# Mutating a minibinder against an AbiEi antitoxin domain protein

The target is an AbiEi antitoxin C-terminal domain-containing protein from Microbacteriaceae.

Target sequence: MARLAPVLHVGDLPLAELHAARLDGELVAVDGGFAPIDVRVGPADRAGAAARGWSPRLIAEQLSAAWIWGAANDPPARHQLCAGSTERARLAVPGAAAVREVVIDADEIAAPGGVRVTTPLRTVADLARFSSAFGVTEARVIRNLLDLDRLSLADCRGALDRRRNLPGKTRAWARICQAVEGGYPELTR

Starting binder sequence: SALRAAIRRHIATARQELAEIDKSSGSGKSRRERRREKRRALRELFRKLVRLQHRYEEEEERR

Every structure and binding effect described here is predicted by computation, not measured.

## Mutant 1: arginine 4 to tyrosine, lysine 38 to asparagine, arginine 39 to tyrosine, phenylalanine 46 to lysine

The binder's Arg4 hydrogen-bonds to the backbone of target Arg3, close to that residue's like charge. Binder Lys38 and Arg39 form salt bridges with target Glu17 and Asp24, while binder Phe46 rests against target Leu8, Ala21, Glu26, Leu27 and Pro36.

The modelled interface deteriorates sharply, leaving no reliable pose. Losing salt bridges and pushing a charge into a largely nonpolar patch could both contribute.

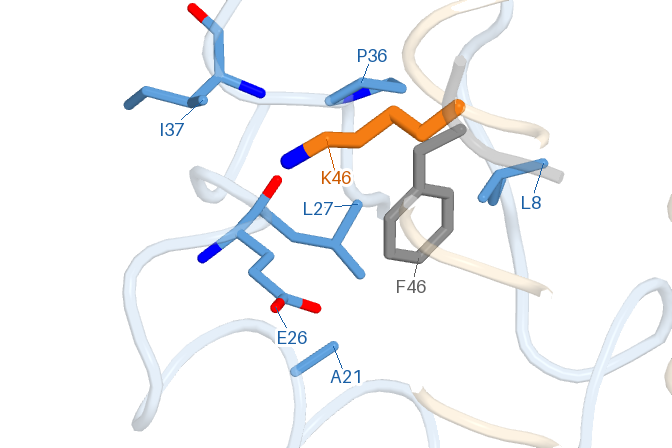
Phenylalanine 46 to lysine, overlaid on the parent pose near target Leu8, Ala21 and Leu27, with the old side chain gray, the new one orange and target residues blue. These views use one predicted model apiece and draw its polar contacts as dashes; some don't hold up in repeat predictions, and the text doesn't count them.

## Mutant 2: alanine 14 to asparagine, arginine 15 to leucine, leucine 49 to valine

Binder Ala14 grazes target Leu13, binder Arg15 hydrogen-bonds to the backbone of target Asp12, and binder Leu49 lies against target Pro6.

The combination is computed to be highly unfavorable, and the binder cannot be placed with confidence. Leucine's side chain cannot donate a hydrogen bond, and valine may be too short to reach the proline.

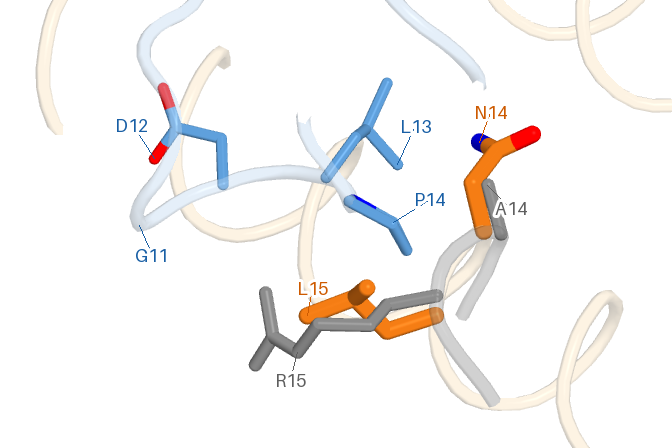
Arginine 15 to leucine and alanine 14 to asparagine, overlaid on the parent pose near target Asp12 and Leu13.

## Mutant 3: arginine 39 to methionine, phenylalanine 46 to tyrosine

Binder Arg39 pairs with target Asp24, and binder Phe46 covers the patch around target Leu27.

The modelled interaction gets much weaker, with no trustworthy pose. Methionine cannot keep the salt bridge, and tyrosine's hydroxyl may fit the patch poorly. Either could be responsible.

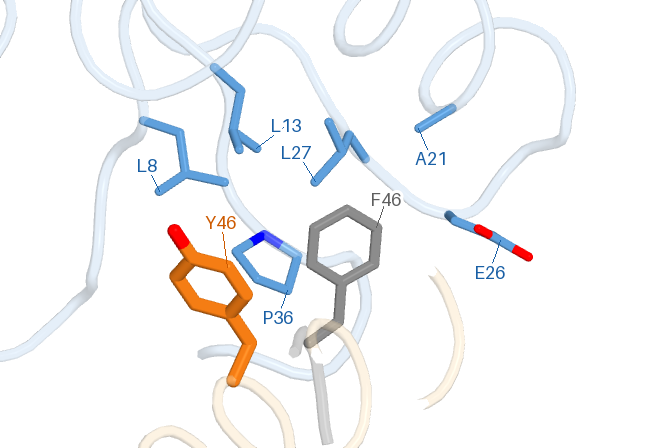
Phenylalanine 46 to tyrosine, overlaid on the parent pose near target Ala21, Leu27 and Pro36.

## Mutant 4: arginine 4 to glutamine, serine 27 to arginine, arginine 40 to glutamate, arginine 55 to glutamate

Of these binder residues, only Arg4 touches the target consistently, at the backbone of Arg3.

The modelled interface is about as good as before, and the parent sequence stays. Binder Gln4 just brushes target Leu4, and the other new residues remain out of contact. Losing a hydrogen bond may offset relieving charge repulsion.

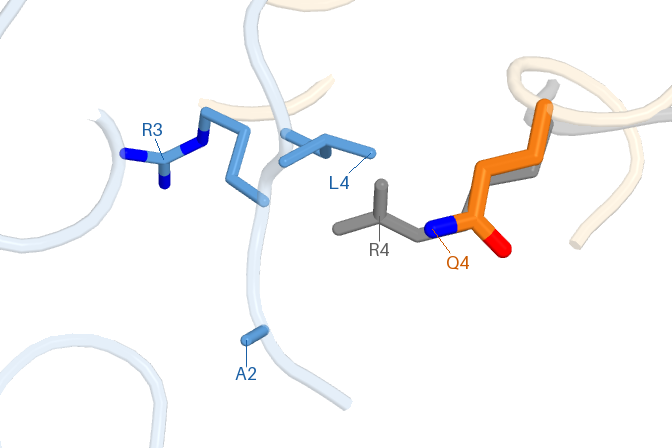
Arginine 4 to glutamine beside target Arg3 and Leu4.

## Mutant 5: arginine 4 to serine, arginine 15 to lysine, arginine 43 to glutamate, tyrosine 56 to valine

Binder Arg4 and Arg15 bond to the target backbone at Arg3 and Asp12. Binder Arg43 forms a salt bridge with target Glu26, and binder Tyr56 leans on target Leu4.

This set is computed to be strongly unfavorable and yields no dependable pose. Glutamate would face a like charge at target Glu26, and lysine may not reproduce arginine's hydrogen-bond geometry.

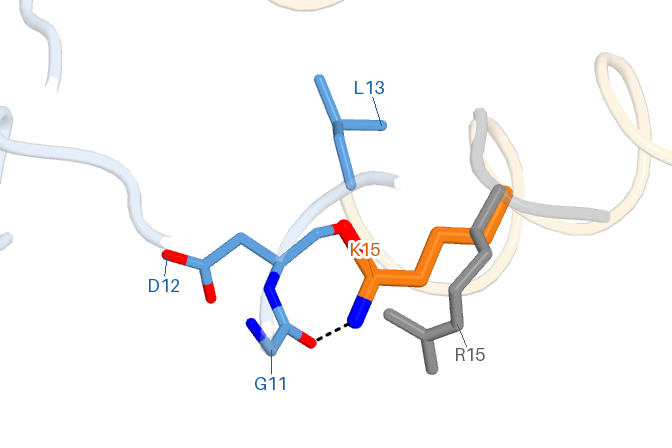
Arginine 15 to lysine beside target Gly11, Asp12 and Leu13.

## Mutant 6: isoleucine 11 to glycine, valine 50 to asparagine

Binder Ile11 nestles against target Leu8 and Asp12, and binder Val50 against target Asp38.

The modelled interface deteriorates so much that the pose becomes uncertain. Glycine removes a packing side chain, and both replacements are poor helix formers, so the binder's own shape may also suffer.

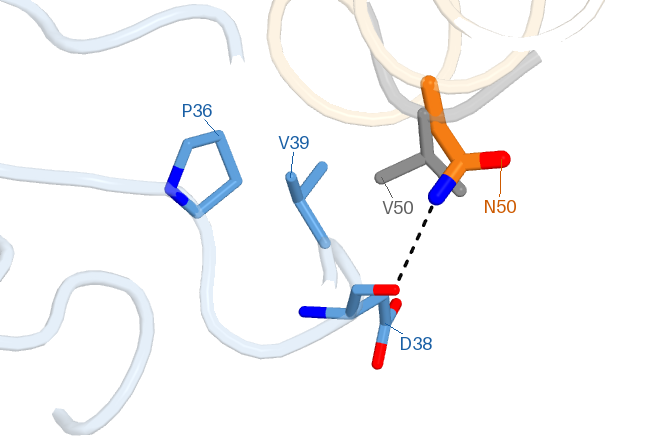
Valine 50 to asparagine beside target Pro36, Asp38 and Val39.

## Mutant 7: arginine 4 to proline, threonine 13 to glutamate, serine 25 to alanine, leucine 42 to methionine

Binder Arg4 meets target Arg3, and binder Leu42 touches target Leu13. The binder's Thr13 and Ser25 have no lasting contacts.

The modelled interface improves, and this mutant becomes the parent sequence. Binder Met42 reaches target Glu17 as well as Leu13, while the other new residues make no consistent contact. Binder Leu3 and Ile11 pick up target Leu4 and Leu13, respectively, although binder Phe46 loses target Leu8. Methionine's flexible reach may help, but its share cannot be separated from the other mutations.

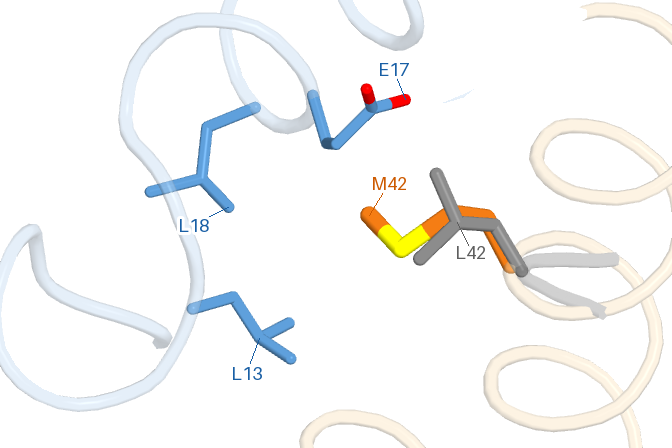
Leucine 42 to methionine beside target Leu13 and Glu17.

## Mutant 8: alanine 14 to serine, arginine 15 to tyrosine, lysine 38 to leucine, glutamine 53 to leucine

Binder Ala14 skims target Leu13, and binder Lys38 pairs with target Glu17. Binder Arg15 and Gln53 bond to the target backbone at Asp12 and Arg40, with the glutamine also touching target Val39.

The modelled interaction gets far weaker, and no convincing pose emerges. Removing several polar anchors together is a plausible cause.

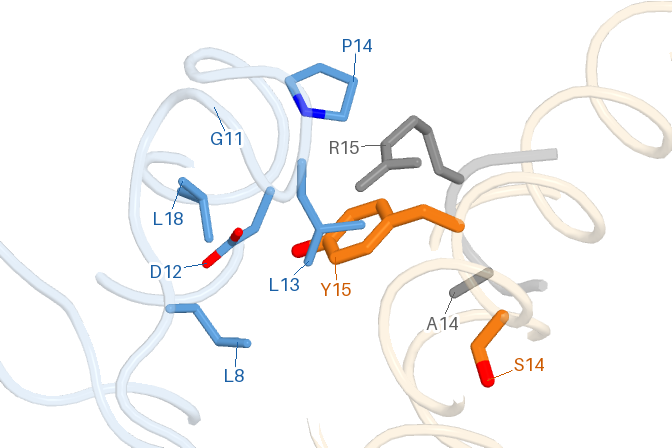
Arginine 15 to tyrosine and alanine 14 to serine, overlaid on the parent pose near target Asp12, Leu13 and Pro14.

## Mutant 9: phenylalanine 46 to isoleucine, leucine 49 to tyrosine, glutamine 53 to histidine

Binder Phe46 contacts target Ala21, Glu26, Leu27 and Pro36. Binder Leu49 touches target Pro6, and binder Gln53 lies along target Val39 and Arg40.

The change is computed to be favorable, and all three mutations are carried forward. Binder Ile46 keeps only target Leu27, but binder Tyr49 spans target Pro6, Leu8 and Pro36 and hydrogen-bonds to the Pro6 backbone. Binder His53 settles against target Leu4 and Pro6. The smaller isoleucine may leave room for tyrosine, whose ring and hydroxyl suit a nonpolar loop with exposed backbone.

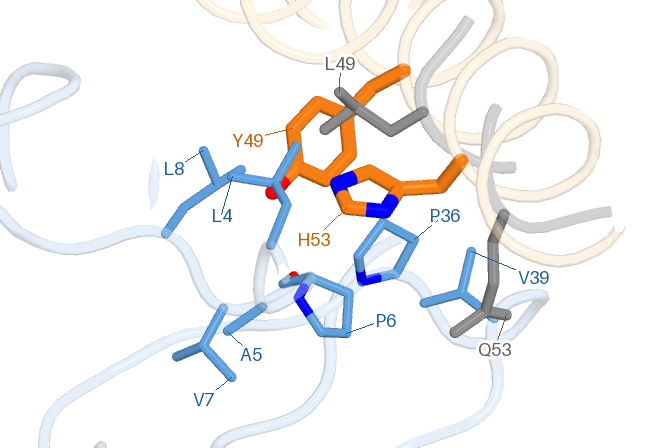
Glutamine 53 to histidine and leucine 49 to tyrosine near target Leu4, Pro6, Leu8 and Pro36.

## Mutant 10: alanine 14 to leucine, glutamate 57 to glycine

Binder Ala14 sits at the edge of target Leu13. In this parent sequence, binder Glu57 forms a salt bridge with target Arg3.

The modelled interface deteriorates severely, with no credible pose. Glycine gives up the charge pair and may loosen the helix, while leucine adds bulk.

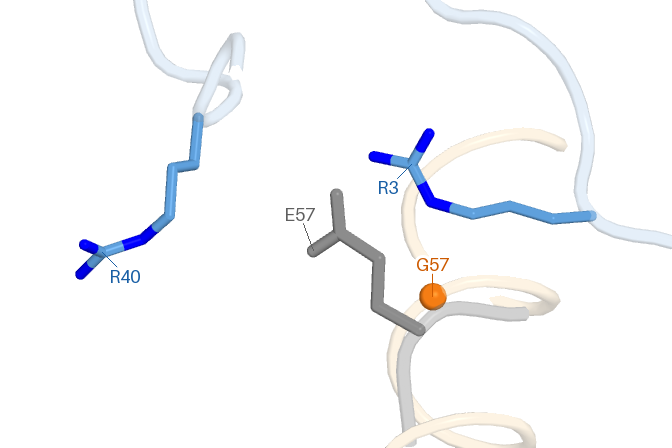
Glutamate 57 to glycine near target Arg3 and Arg40.

## Mutant 11: alanine 14 to leucine, isoleucine 46 to methionine

Binder Ala14 makes only glancing contact with target Leu13, and binder Ile46 rests on target Leu27.

This pair is computed to be unfavorable. Binder Leu14 now presses on target Leu13, but binder Leu45 loses that contact. Binder Met46 trades target Leu27 for Leu8. These losses may outweigh a new salt bridge between binder Glu61 and target Arg40. Since a pose survives with Leu14 here, the glycine probably contributes to mutant 10's larger decline.

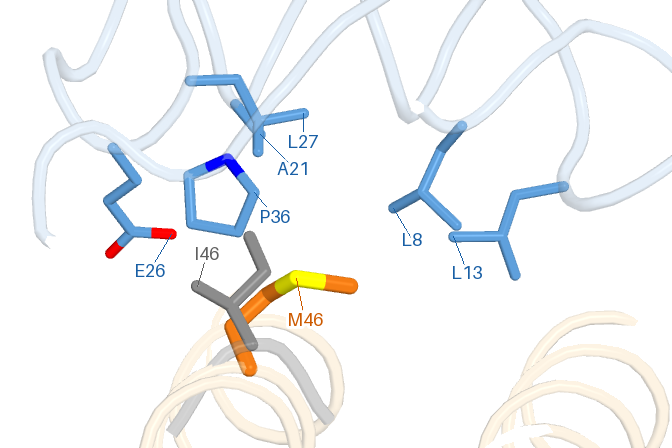
Isoleucine 46 to methionine near target Leu8 and Leu27.

## Mutant 12: isoleucine 7 to valine, arginine 39 to phenylalanine, tyrosine 49 to arginine

Binder Ile7 touches target Leu4, binder Arg39 forms salt bridges with target Asp24 and Glu26, and binder Tyr49 holds the loop around target Pro6.

The modelled interaction gets much weaker, and the binder adopts a different pose. Its Phe39 lands on target Asp12, Leu13 and Pro14, its Arg49 pairs with target Asp38, and its Val7 grazes that same aspartate. The new contacts apparently cannot replace the original anchors.

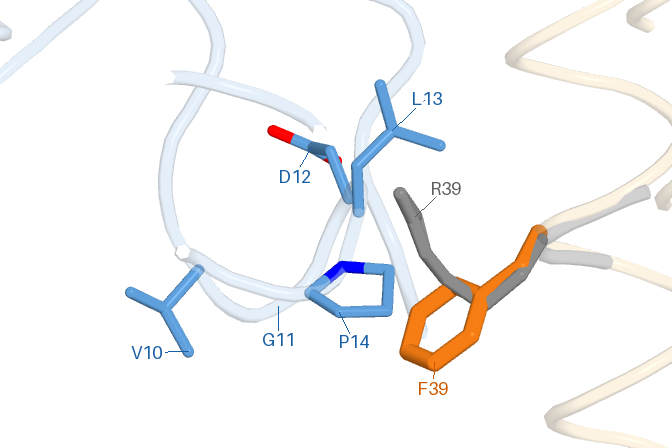
Arginine 39 to phenylalanine near target Asp12, Leu13 and Pro14, with the parent binder overlaid on the mutant's pose.

## Mutant 13: isoleucine 7 to valine, arginine 15 to leucine, leucine 18 to alanine, leucine 45 to phenylalanine

Binder Ile7 and Leu45 contact target Leu4 and Leu13, respectively. Binder Arg15 bonds to the backbone of target Asp12, and binder Leu18 covers target Pro14 and Glu17.

The modelled interface deteriorates greatly. Binder Val7 and Phe45 keep their predecessors' partners, but Leu15 exchanges the hydrogen bond for contact with target Pro14, and Ala18 loses touch. Binder Ile11 also lets go of target Leu8. A looser grip by the first helix is a likely explanation.

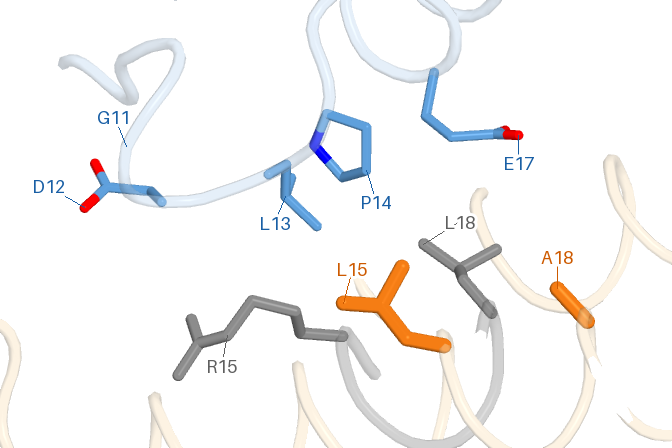
Arginine 15 to leucine and leucine 18 to alanine near target Asp12, Pro14 and Glu17.

## Mutant 14: isoleucine 7 to arginine, leucine 45 to phenylalanine

Binder Ile7 lies against target Leu4, and binder Leu45 against target Leu13.

The modelled interaction gets stronger, making this the new parent sequence. Binder Arg7 lies along target Leu4 and Ala5 and hydrogen-bonds to the backbone of target Ala5 and Val7. Binder Phe45 bridges target Leu8 and Leu13, while binder Arg39 loses its packing against the target. Arginine seems well suited here, with a long stem for packing and a tip that donates hydrogen bonds. Phe45 also appears in mutant 13, so it does not guarantee a gain.

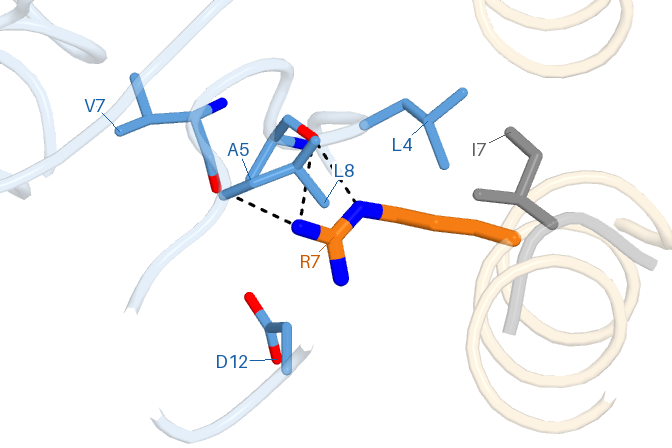
Isoleucine 7 to arginine beside target Leu4, Ala5 and Val7.

## Mutant 15: arginine 7 to methionine, leucine 18 to phenylalanine, tyrosine 56 to aspartate, arginine 63 to isoleucine

Binder Arg7 bonds to the target backbone at Ala5 and Val7, and binder Leu18 covers target Pro14 and Glu17. Binder Tyr56 rests on target Arg3 and Leu4, and binder Arg63 on target Met1.

These mutations are computed to be unfavorable and are dropped. Binder Phe18 adds target Leu13, but Met7 retains only target Leu4, Asp56 scarcely reaches the target, and Ile63 disengages. Lost hold on the target's N-terminal loop probably outweighs the added packing.

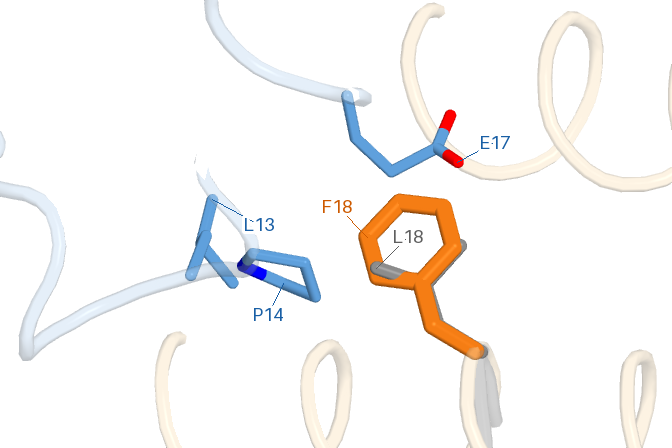
Leucine 18 to phenylalanine beside target Leu13, Pro14 and Glu17.

## What this target wants from a binder

The best design is mutant 14, which includes the mutations of mutants 7 and 9. Its interface is confidently modelled and predicted to be far better than the starting one.

Final binder sequence: SALPAARRRHIAEARQELAEIDKSAGSGKSRRERRREKRRAMREFIRKYVRLHHRYEEEEERR

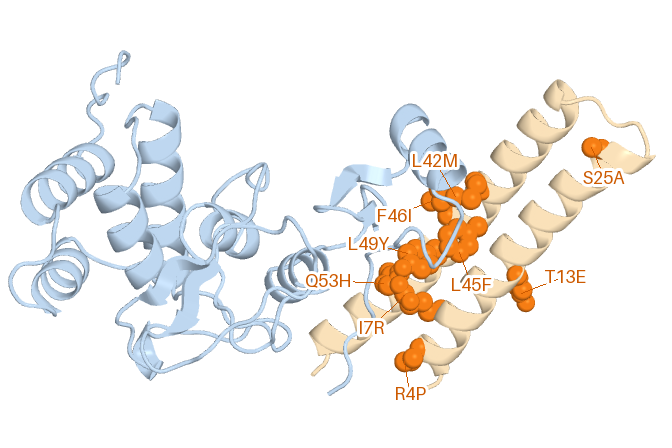
The final complex, with the target pale blue, the binder pale orange and side chains that differ from the start shown as orange spheres.

The predictions favor a binder that both packs against the target's N-terminal loop and hydrogen-bonds to its backbone. Binder Arg7, Arg15, Tyr49 and His53 supply those bonds. Nonpolar side chains at binder positions 11, 18, 42, 45 and 46 cover target Leu8, Leu13, Pro14 and Leu27, while binder Val50 meets target Pro36 and binder Tyr56 meets target Leu4. Complementary charges complete the interface, with binder Lys38 opposite target Glu17 and binder Glu57 and Glu61 near target Arg40.

The predictions disfavor glycine at helical contact sites, a positive charge at binder position 46 or 49, and a negative one at 43. Every mutant that replaces binder Ala14, Arg15 or Arg39 fares worse, although Arg39 has no steady contact in the final model. Because mutations always come in groups, these preferences are inferences about each position.